# Design review: a nanobody against an Actinomycetes MORN repeat-containing protein

Target sequence: MRTRARVGIVAAMATVLVGATSTAAYADYYTSGCRNAYNDSGGLDCWVMFWKDGIALGGGEFHAYGEHLFAYDSWADGRGVYVGATWWEGSYKHSNGFKLTSGANTSRTLDLGNIPEGTSVTFTSCQTDDGALLNCRTQTARA

Starting nanobody, numbered sequentially along the chain: DVQLQASGGGSVQAGGSLRLSCVASQNISDFFYIGWYRQVPGSQRERVALIGRLFIDYAGSVEGRFTISRDNAKNSIYLQMNNLKPEDSAVYYCRAFRNNDYWGQGTQVTVSS

Here is the predicted structure of the unmutated complex.
């Protein structure tokens, strides 16, 4: 019944401190974009990739074909990757996502289920640090 | 246990061109990304160009001069390097990521002024 009290407090405090360090703390720490989906007419695939000192740290993707989220972590820097998607079907809001915190050289896919063709999907990817989300980037994808 | 074999390095005058190749021992269509880094002695490796499933990414210093491409049938990527400059001289490494991080042996590029 009560499921959020202590985790919320720790996450909020850590998030505030990390948020204050802002994007100015790192050069080259993200690139992002979208492109028309190869196997899904009208779909728009989107990606975010995180970088430090020219090294790819990890990233996230939304794939319109199969409606899934993908995250990967390619460097041992103590940070993970978050991916999330939000979309509307009529007045009903759908939201799903995950944190990949398994360490370097890992990946995970999440199937979002069927999303109506042509639906705008708000795709967000962030780095994670001890549960907090930081350096978040949002793209408008399309199923 | 993906093996990457880089080739195509050599010496060229400034303004010249070279084409690098990297052949993978396994199907590259499943890689999350693959591409090129370079290193000058005494410095860290720096990104040159990467090609992912959704993106192509270039370092600003090479954009417009270098082109990365992919041939899944040959399990290969290529780097076409045009209008080469002395500052492009480096050892070029092929890197791939699919569940693990893989690096090839380097190939030397030397650009004379």
């Amino acid at each position: 019944m009560r499921t959020r009290a202590r985790v919320g407090i720790v996450a909020a405090m850590a998030t505030v401190l990390v948020g204050a360090t802002s994007t100015a703390a790192y050069a080259d720490y993200y690139t992002s974009g979208c492109r028309n989906a190869y196997n899904d007419s009208g779909g728009l695939d989107c990606w975010v990739m995180f970088w430090k000192d020219g090294i790819a740290l990890g990233g996230g993707e939304f794939h319109a074909y199969g409606e899934h989220l993908f995250a990967y972590d390619s460097w041992a820097d103590g940070r993970g990757v978050y991916v999330g998607a939000t979309w509307w079907e009529g007045s009903y809001k759908h939201s799903n996502g995950f944190k990949l915190t398994s360490g370097a050289n890992t990946s995970r896919t999440l199937d979002l289920g069927n999303i109506p063709e042509g639906t705008s999907v708000t795709f967000t990817s962030c780095q994670t640090d001890d549960g907090a989300l930081l350096n978040c980037r949002t793209q408008t994808a399309r199923a | 246990d993906v093996q990457l074999q880089a080739s195509g390095g050599g010496s060229v005058q400034a303004g010249g061109s070279l084409r690098l190749s990297c052949v993978a021992s396994q199907n590259i269509s499943d890689f999350f990304y693959i591409g090129w880094y370079r290193q000058v002695p005494g410095s860290q490796r720096e990104r040159v160009a990467l090609i992912g499933r959704l993106f192509i990414d270039y370092a600003g210093s090479v954009e417009g001069r270098f082109t990365i491409s992919r041939d899944n049938a040959k399990n290969s990527i290529y780097l076409q390097m045009n209008n080469l400059k002395p500052e492009d001289s480096a050892v070029y490494y092929c890197r791939a990521f699919r569940n693990n991080d893989y690096w090839g042996q380097g190939t030397q590029v030397t650009v004379s002024s």

All structures and binding outcomes here were predicted from modeled complexes, not measured.

## 1. p.Leu54Val/p.Phe55Val

In the binder's CDR2, Leu54 lay against target Asp45, Trp47 and Glu61, and Phe55 against Trp47 and Met49. The double mutant was predicted to be a far stronger binder than the starting design and was carried forward.

The valines kept those contacts. Binder residues 53 and 54 reached target His63, and the backbone at 52 and 54 hydrogen-bonded to target Arg35, although binder Arg53 lost its salt bridge to Glu61. Smaller, β-branched side chains probably let the loop settle closer.

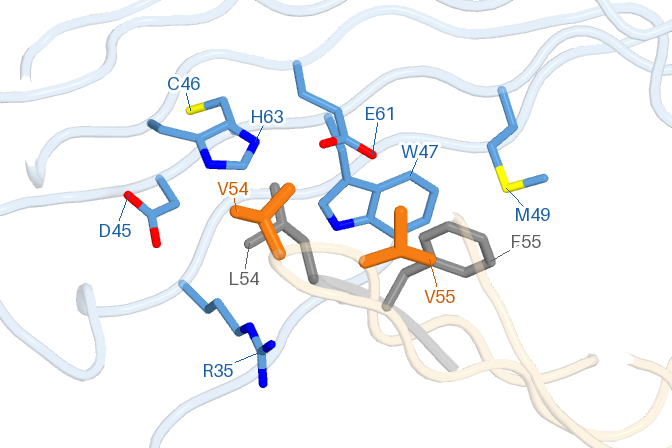
p.Leu54Val/p.Phe55Val near target Arg35, Trp47 and Met49, with old side chains gray, new ones orange and target residues blue. In every panel, a dashed line is a polar contact in that particular model; the discussion ignores those that don't recur across predictions.

## 2. p.Gly52Leu/p.Phe97Val

Binder Gly52 made a backbone hydrogen bond to target Arg35, while Phe97 in CDR3 rested on target Tyr72 and Ser74. This mutant was expected to bind far less avidly than the best design so far.

No reliable pose emerged. Leucine may have crowded a spot suited to glycine, while valine offered less surface than phenylalanine.

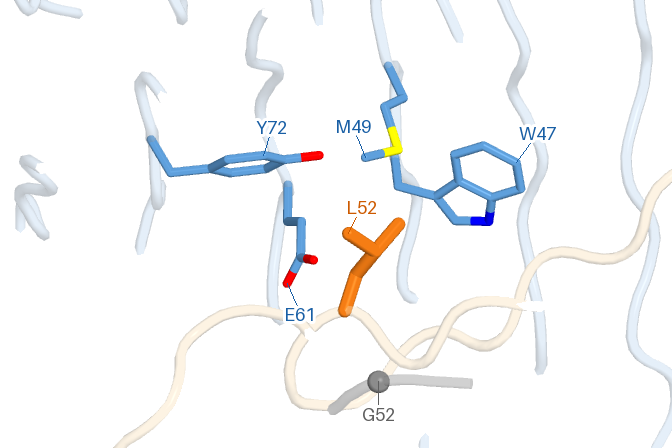
p.Gly52Leu with target Trp47, Met49, Glu61 and Tyr72.

## 3. p.Phe32Leu/p.Leu50Arg/p.Asn99Leu

Phe32 in CDR1 contacted target Phe70, Tyr72 and Ser107. Binder Leu50 met target Met49 and Trp51, and Asn99 only grazed target residues 105–107. Once these mutations were made, the predicted interaction was severely undermined.

The binder could not be placed with confidence. Losing an aromatic ring and putting charge on a hydrophobic patch were both plausible costs.

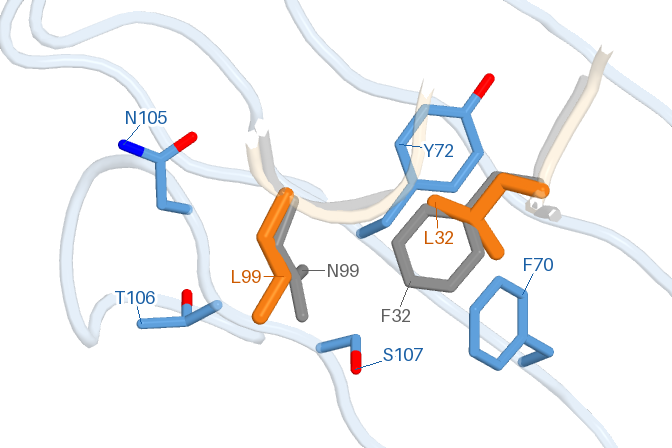
p.Phe32Leu/p.Asn99Leu with target Phe70, Tyr72 and Asn105–Ser107.

## 4. p.Arg53Lys/p.Tyr58His

Binder Arg53 touched target His63 and bonded to Arg35 through its backbone, while Tyr58 brushed target Ala5. This candidate was predicted to stick less well than the best design so far.

Lys53 kept both interactions, but His58 made no steady contact and binder Ile56 left target Thr3. Binder Asn99 gained a hydrogen bond to target Asn105. These small shifts did not clearly explain the decline.

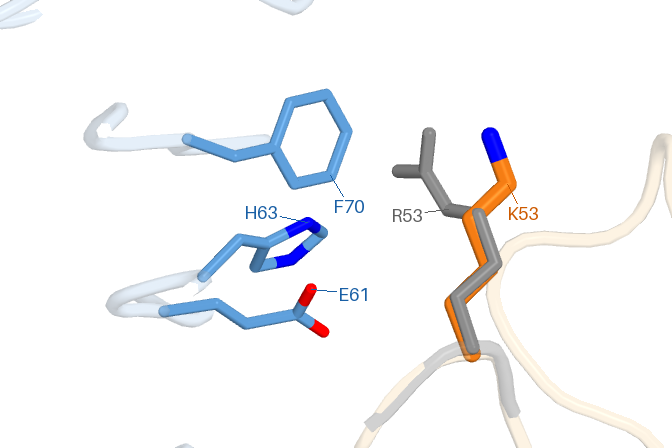
p.Arg53Lys with target Glu61, His63 and Phe70.

## 5. p.Tyr33Val/p.Asp57Met/p.Phe97Gln

Binder Tyr33 lay on target Met49 and Ala56, Asp57 on Thr31 and Trp47, and Phe97 on Tyr72 and Ser74. The variant was modeled as a weaker binder than the best design so far.

Val33 and Met57 retained their partners, while Gln97 hydrogen-bonded to the target's Ala56 backbone. The pose shifted, breaking the binder's Gly52 bond to Arg35 and Leu50 contact with Met49. Loosening CDR2 may have outweighed the gains.

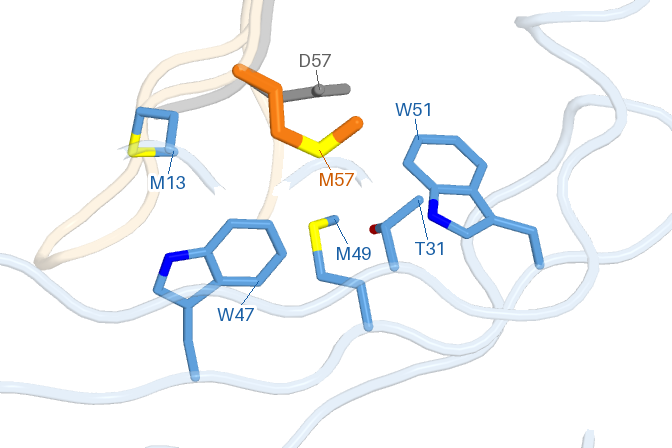
p.Asp57Met with target Thr31, Trp47 and Trp51, the old binder laid onto the new pose.

## 6. p.Arg53Ser/p.Val55Leu

Binder Arg53 engaged target Arg35 and His63, and Val55 sat on Trp47 and Met49. The mutant was expected to bind much less avidly than the best design so far.

Leu55 kept its partners and Ser53 hydrogen-bonded to target Glu61. However, the binder moved, losing the Arg35 bonds at 52 and 53 and Phe32's contact with target Phe70. CDR2 again seemed to have been unseated.

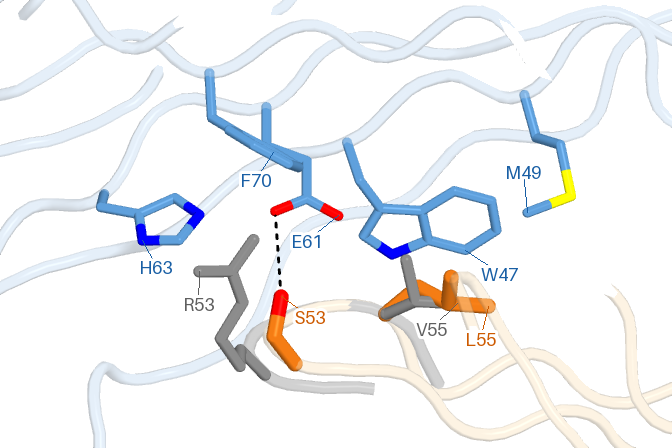
p.Arg53Ser/p.Val55Leu with target Trp47, Met49, Glu61 and His63.

## 7. p.Arg53Asp/p.Asp57Leu

Binder Arg53 adjoined target Arg35 and His63, while Asp57 touched Thr31 and Trp47. With these mutations, the computed interaction was greatly weakened.

No dependable pose was found. Aspartate at 53 may have been repelled by nearby target Glu61, though the leucine could also have contributed.

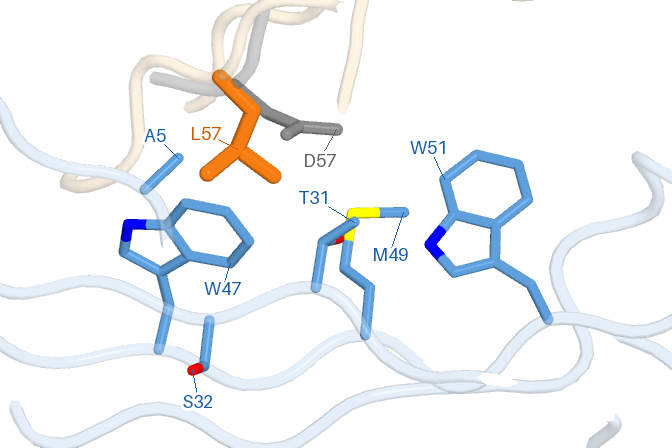
p.Asp57Leu with target Thr31 and Trp47, the variant laid onto the earlier design's pose.

## 8. p.Phe32Trp/p.Phe97Arg/p.Asn99Arg

Binder Phe32 covered target Phe70, Tyr72 and Ser107, Phe97 met Tyr72 and Ser74, and Asn99 skimmed target residues 105–107. This candidate was predicted to stick far better and became the best design so far.

Trp32 extended its reach to target Ser74, Asn105 and Thr106. Arg97 hydrogen-bonded to target Asn105 and the Ser74 backbone, and Arg99 to the Asn105 backbone. A broader ring and long hydrogen-bond donors apparently suited this aromatic patch and its polar rim, though their separate contributions were unknown.

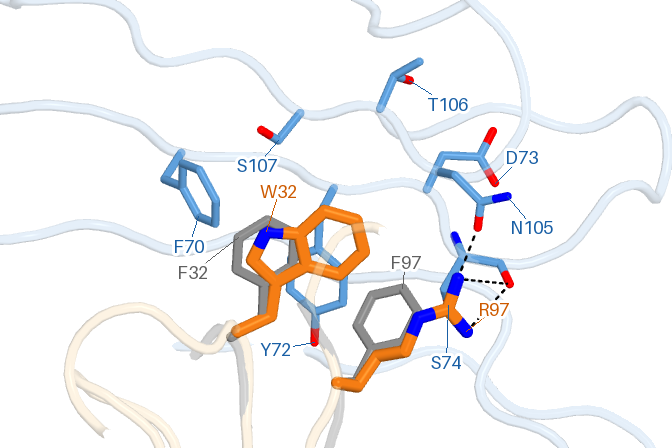
p.Phe32Trp/p.Phe97Arg with target Phe70, Tyr72, Ser74 and Asn105.

## 9. p.Tyr58Ser/p.Arg98Gly/p.Asp101Gly

Binder Tyr58 now leaned on and hydrogen-bonded to target Arg2, whereas Arg98 and Asp101 in CDR3 had no steady partners. The variant was predicted to be a stronger binder than the best design so far and replaced it.

None of the new residues steadily touched the target, although binder Val54 added target Cys46. The contacts left the gain largely unexplained, but the glycines may have helped CDR3 relax.

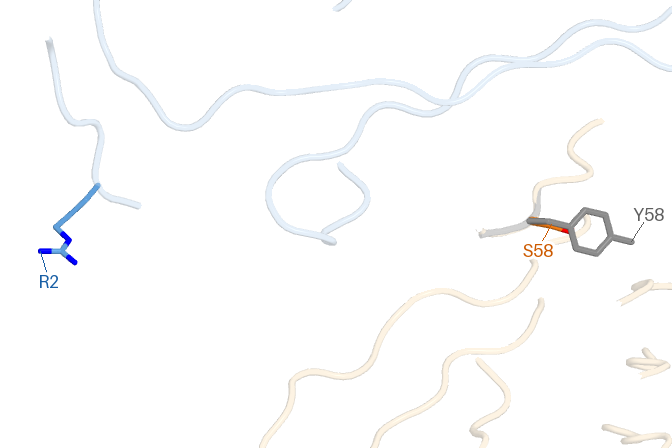
p.Tyr58Ser with target Arg2.

## 10. p.Val54Glu/p.Asp57Ser

Binder Val54 nestled among target Asp45, Cys46, Trp47, Glu61 and His63. Asp57 touched target Trp47 and now hydrogen-bonded to Thr31. The mutant was expected to bind far less avidly than the best design so far.

Its placement was uncertain. Glutamate between two acidic target residues was a likely liability, and serine may have weakened the Thr31 bond.

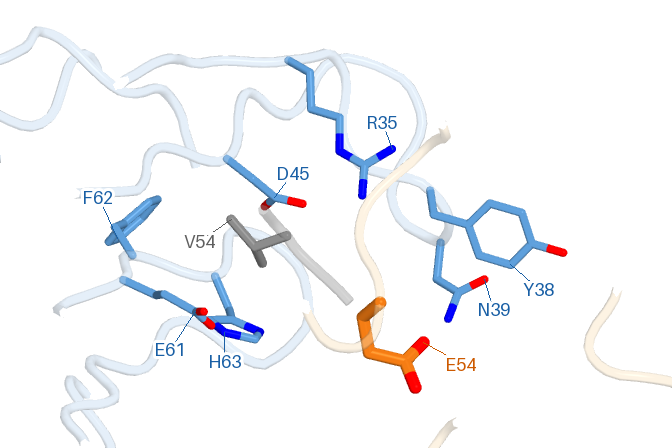
p.Val54Glu with target Asp45, Glu61 and His63, the variant laid onto the earlier design's pose.

## 11. p.Tyr33Phe/p.Arg97Asn

Binder Tyr33 contacted target Met49 and Tyr72, and Arg97 bonded to Ser74 and Asn105. Once both were changed, the predicted interaction was sharply undermined.

Phe33 kept its partners and added target Ala56, but Asn97 made no lasting contact. Asparagine was probably too short to replace arginine's bonds, although the missing tyrosine hydroxyl could also have mattered.

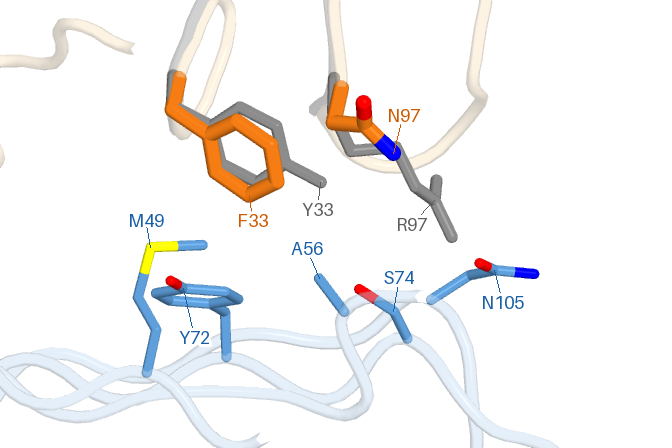
p.Tyr33Phe/p.Arg97Asn with target Met49, Tyr72, Ser74 and Asn105.

## 12. p.Tyr33Lys/p.Val54Tyr/p.Arg99Ala

Binder Tyr33 rested on target Met49 and Tyr72, Val54 sat between Trp47 and His63, and Arg99 bonded to the Asn105 backbone. This candidate was predicted to stick much worse than the best design so far.

Modeling gave no trustworthy pose. Lysine put charge on a hydrophobic surface, tyrosine may have overfilled valine's site, and alanine removed a side-chain donor.

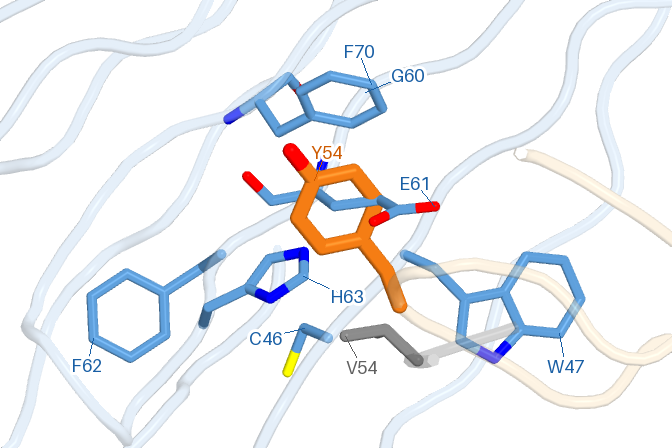
p.Val54Tyr with target Trp47, Glu61 and His63, the variant laid onto the earlier design's pose.

## 13. p.Trp32Ser/p.Arg53Glu/p.Asp57Trp

Binder Trp32 spanned the target patch around Phe70, Tyr72 and Ser107. Arg53 met target Arg35 and His63, and Asp57 met Thr31 and Trp47. The variant was modeled as a far weaker binder than the best design so far.

No convincing complex formed. Losing the broad ring at 32, placing an acid near target Glu61 and adding bulk at 57 could each have hurt.

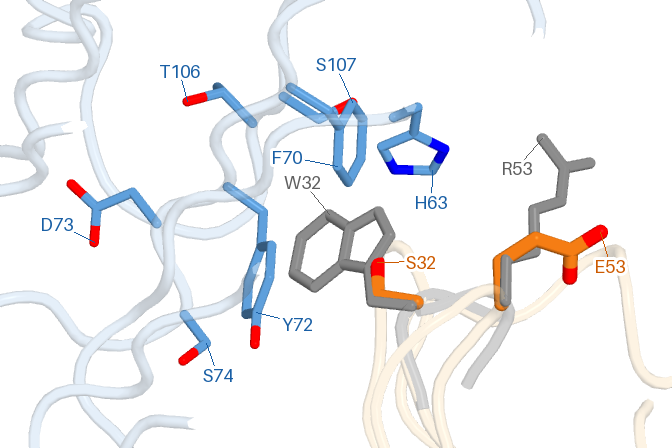
p.Trp32Ser/p.Arg53Glu with target His63, Phe70 and Tyr72, the variant laid onto the earlier design's pose.

## 14. p.Tyr33Ala/p.Leu50Phe/p.Asp57Val

Binder Tyr33 and Leu50 shared target Met49 and touched Tyr72 and Trp51, respectively, while Asp57 bonded to Thr31. The mutant was expected to bind much less avidly than the best design so far.

The pose was unresolved. Alanine and phenylalanine probably spoiled the fit around Met49, and valine's side chain could not hydrogen-bond.

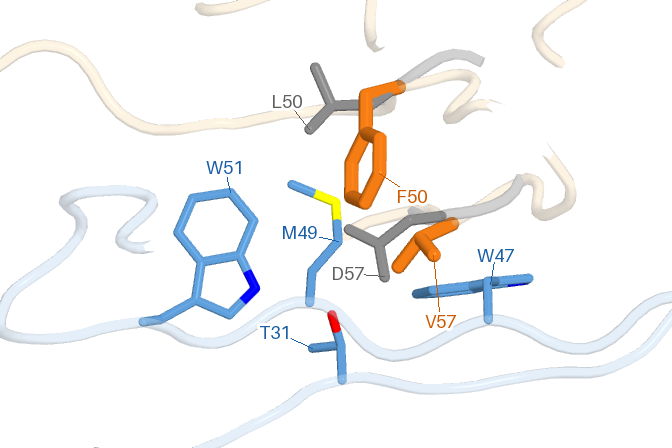
p.Leu50Phe/p.Asp57Val with target Thr31, Met49 and Trp51, the variant laid onto the earlier design's pose.

## 15. p.Gly52Asn/p.Asp57Pro

Binder Gly52 and Asp57 hydrogen-bonded to target Arg35 and Thr31, respectively. With these mutations, the computed interaction was greatly weakened.

The binder found no clear position. Adding a side chain at 52 or constraining the backbone with proline may have distorted CDR2.

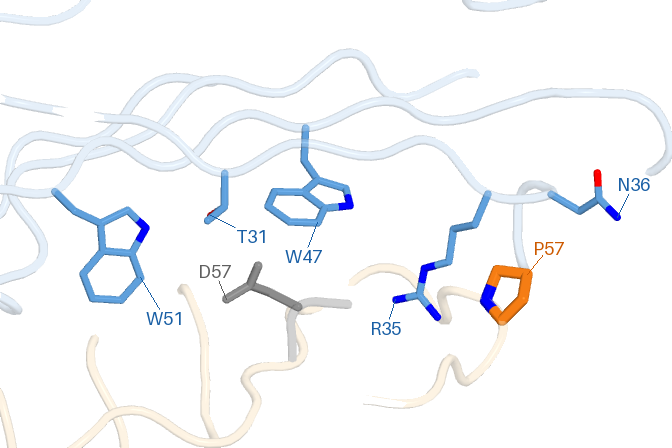
p.Asp57Pro with target Thr31, Arg35 and Trp47, the variant laid onto the earlier design's pose.

## 16. p.Leu50Val/p.Gly52Arg/p.Val54Ala

Binder Leu50 lay on target Met49 and Trp51. Gly52 and Val54 bonded to target Arg35, with Val54 also nestled against Trp47 and His63. This candidate was predicted to stick far worse than the best design so far.

Again no pose was credible. Two hydrophobic contacts were trimmed, and arginine probably crowded position 52.

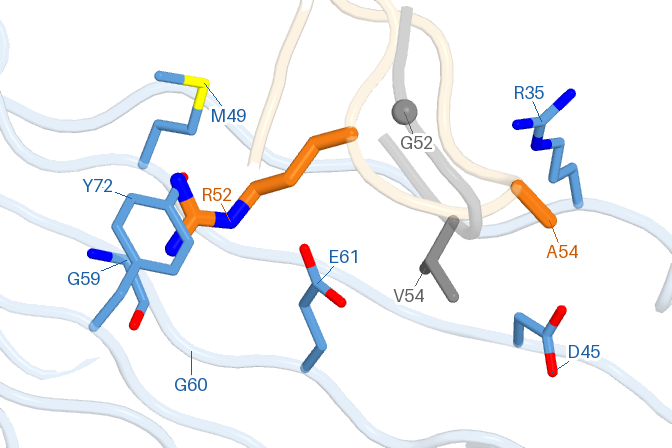
p.Gly52Arg/p.Val54Ala with target Arg35, Asp45 and Glu61, the variant laid onto the earlier design's pose.

## The final design

Candidate 9 was best overall, with a confidently modeled interface and far stronger predicted binding than the start. It carried p.Phe32Trp/p.Leu54Val/p.Phe55Val/p.Tyr58Ser/p.Phe97Arg/p.Arg98Gly/p.Asn99Arg/p.Asp101Gly.

Final sequence: DVQLQASGGGSVQAGGSLRLSCVASQNISDFWYIGWYRQVPGSQRERVALIGRVVIDSAGSVEGRFTISRDNAKNSIYLQMNNLKPEDSAVYYCRARGRNGYWGQGTQVTVSS

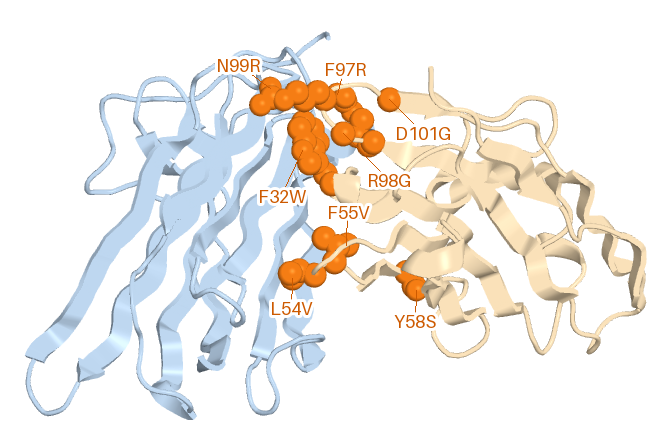
The final complex, with the target pale blue, the binder pale orange and side chains that differ from the start as orange spheres.

## What the predictions favored

The predictions favored a compact CDR2 whose backbone at 52–55 hydrogen-bonded to target Arg35: glycine at 52, arginine at 53 against His63, and valines at 54 and 55 around Trp47. Binder Asp57 supplied a polar partner for target Thr31, while Tyr33, Leu50 and framework Arg47 covered target Met49 and Trp51 between them. The target's Phe70/Tyr72 patch suited a large aromatic at binder position 32, and its Ser74/Asn105 rim suited long donors at 97 and 99.

Because every candidate combined mutations, the warnings remained inferences. The predictions argued against any side chain at 52, acids at 53 or 54, bulk at 54 or 55, smaller residues at 32 or 97, and replacing Tyr33, Leu50 or Asp57.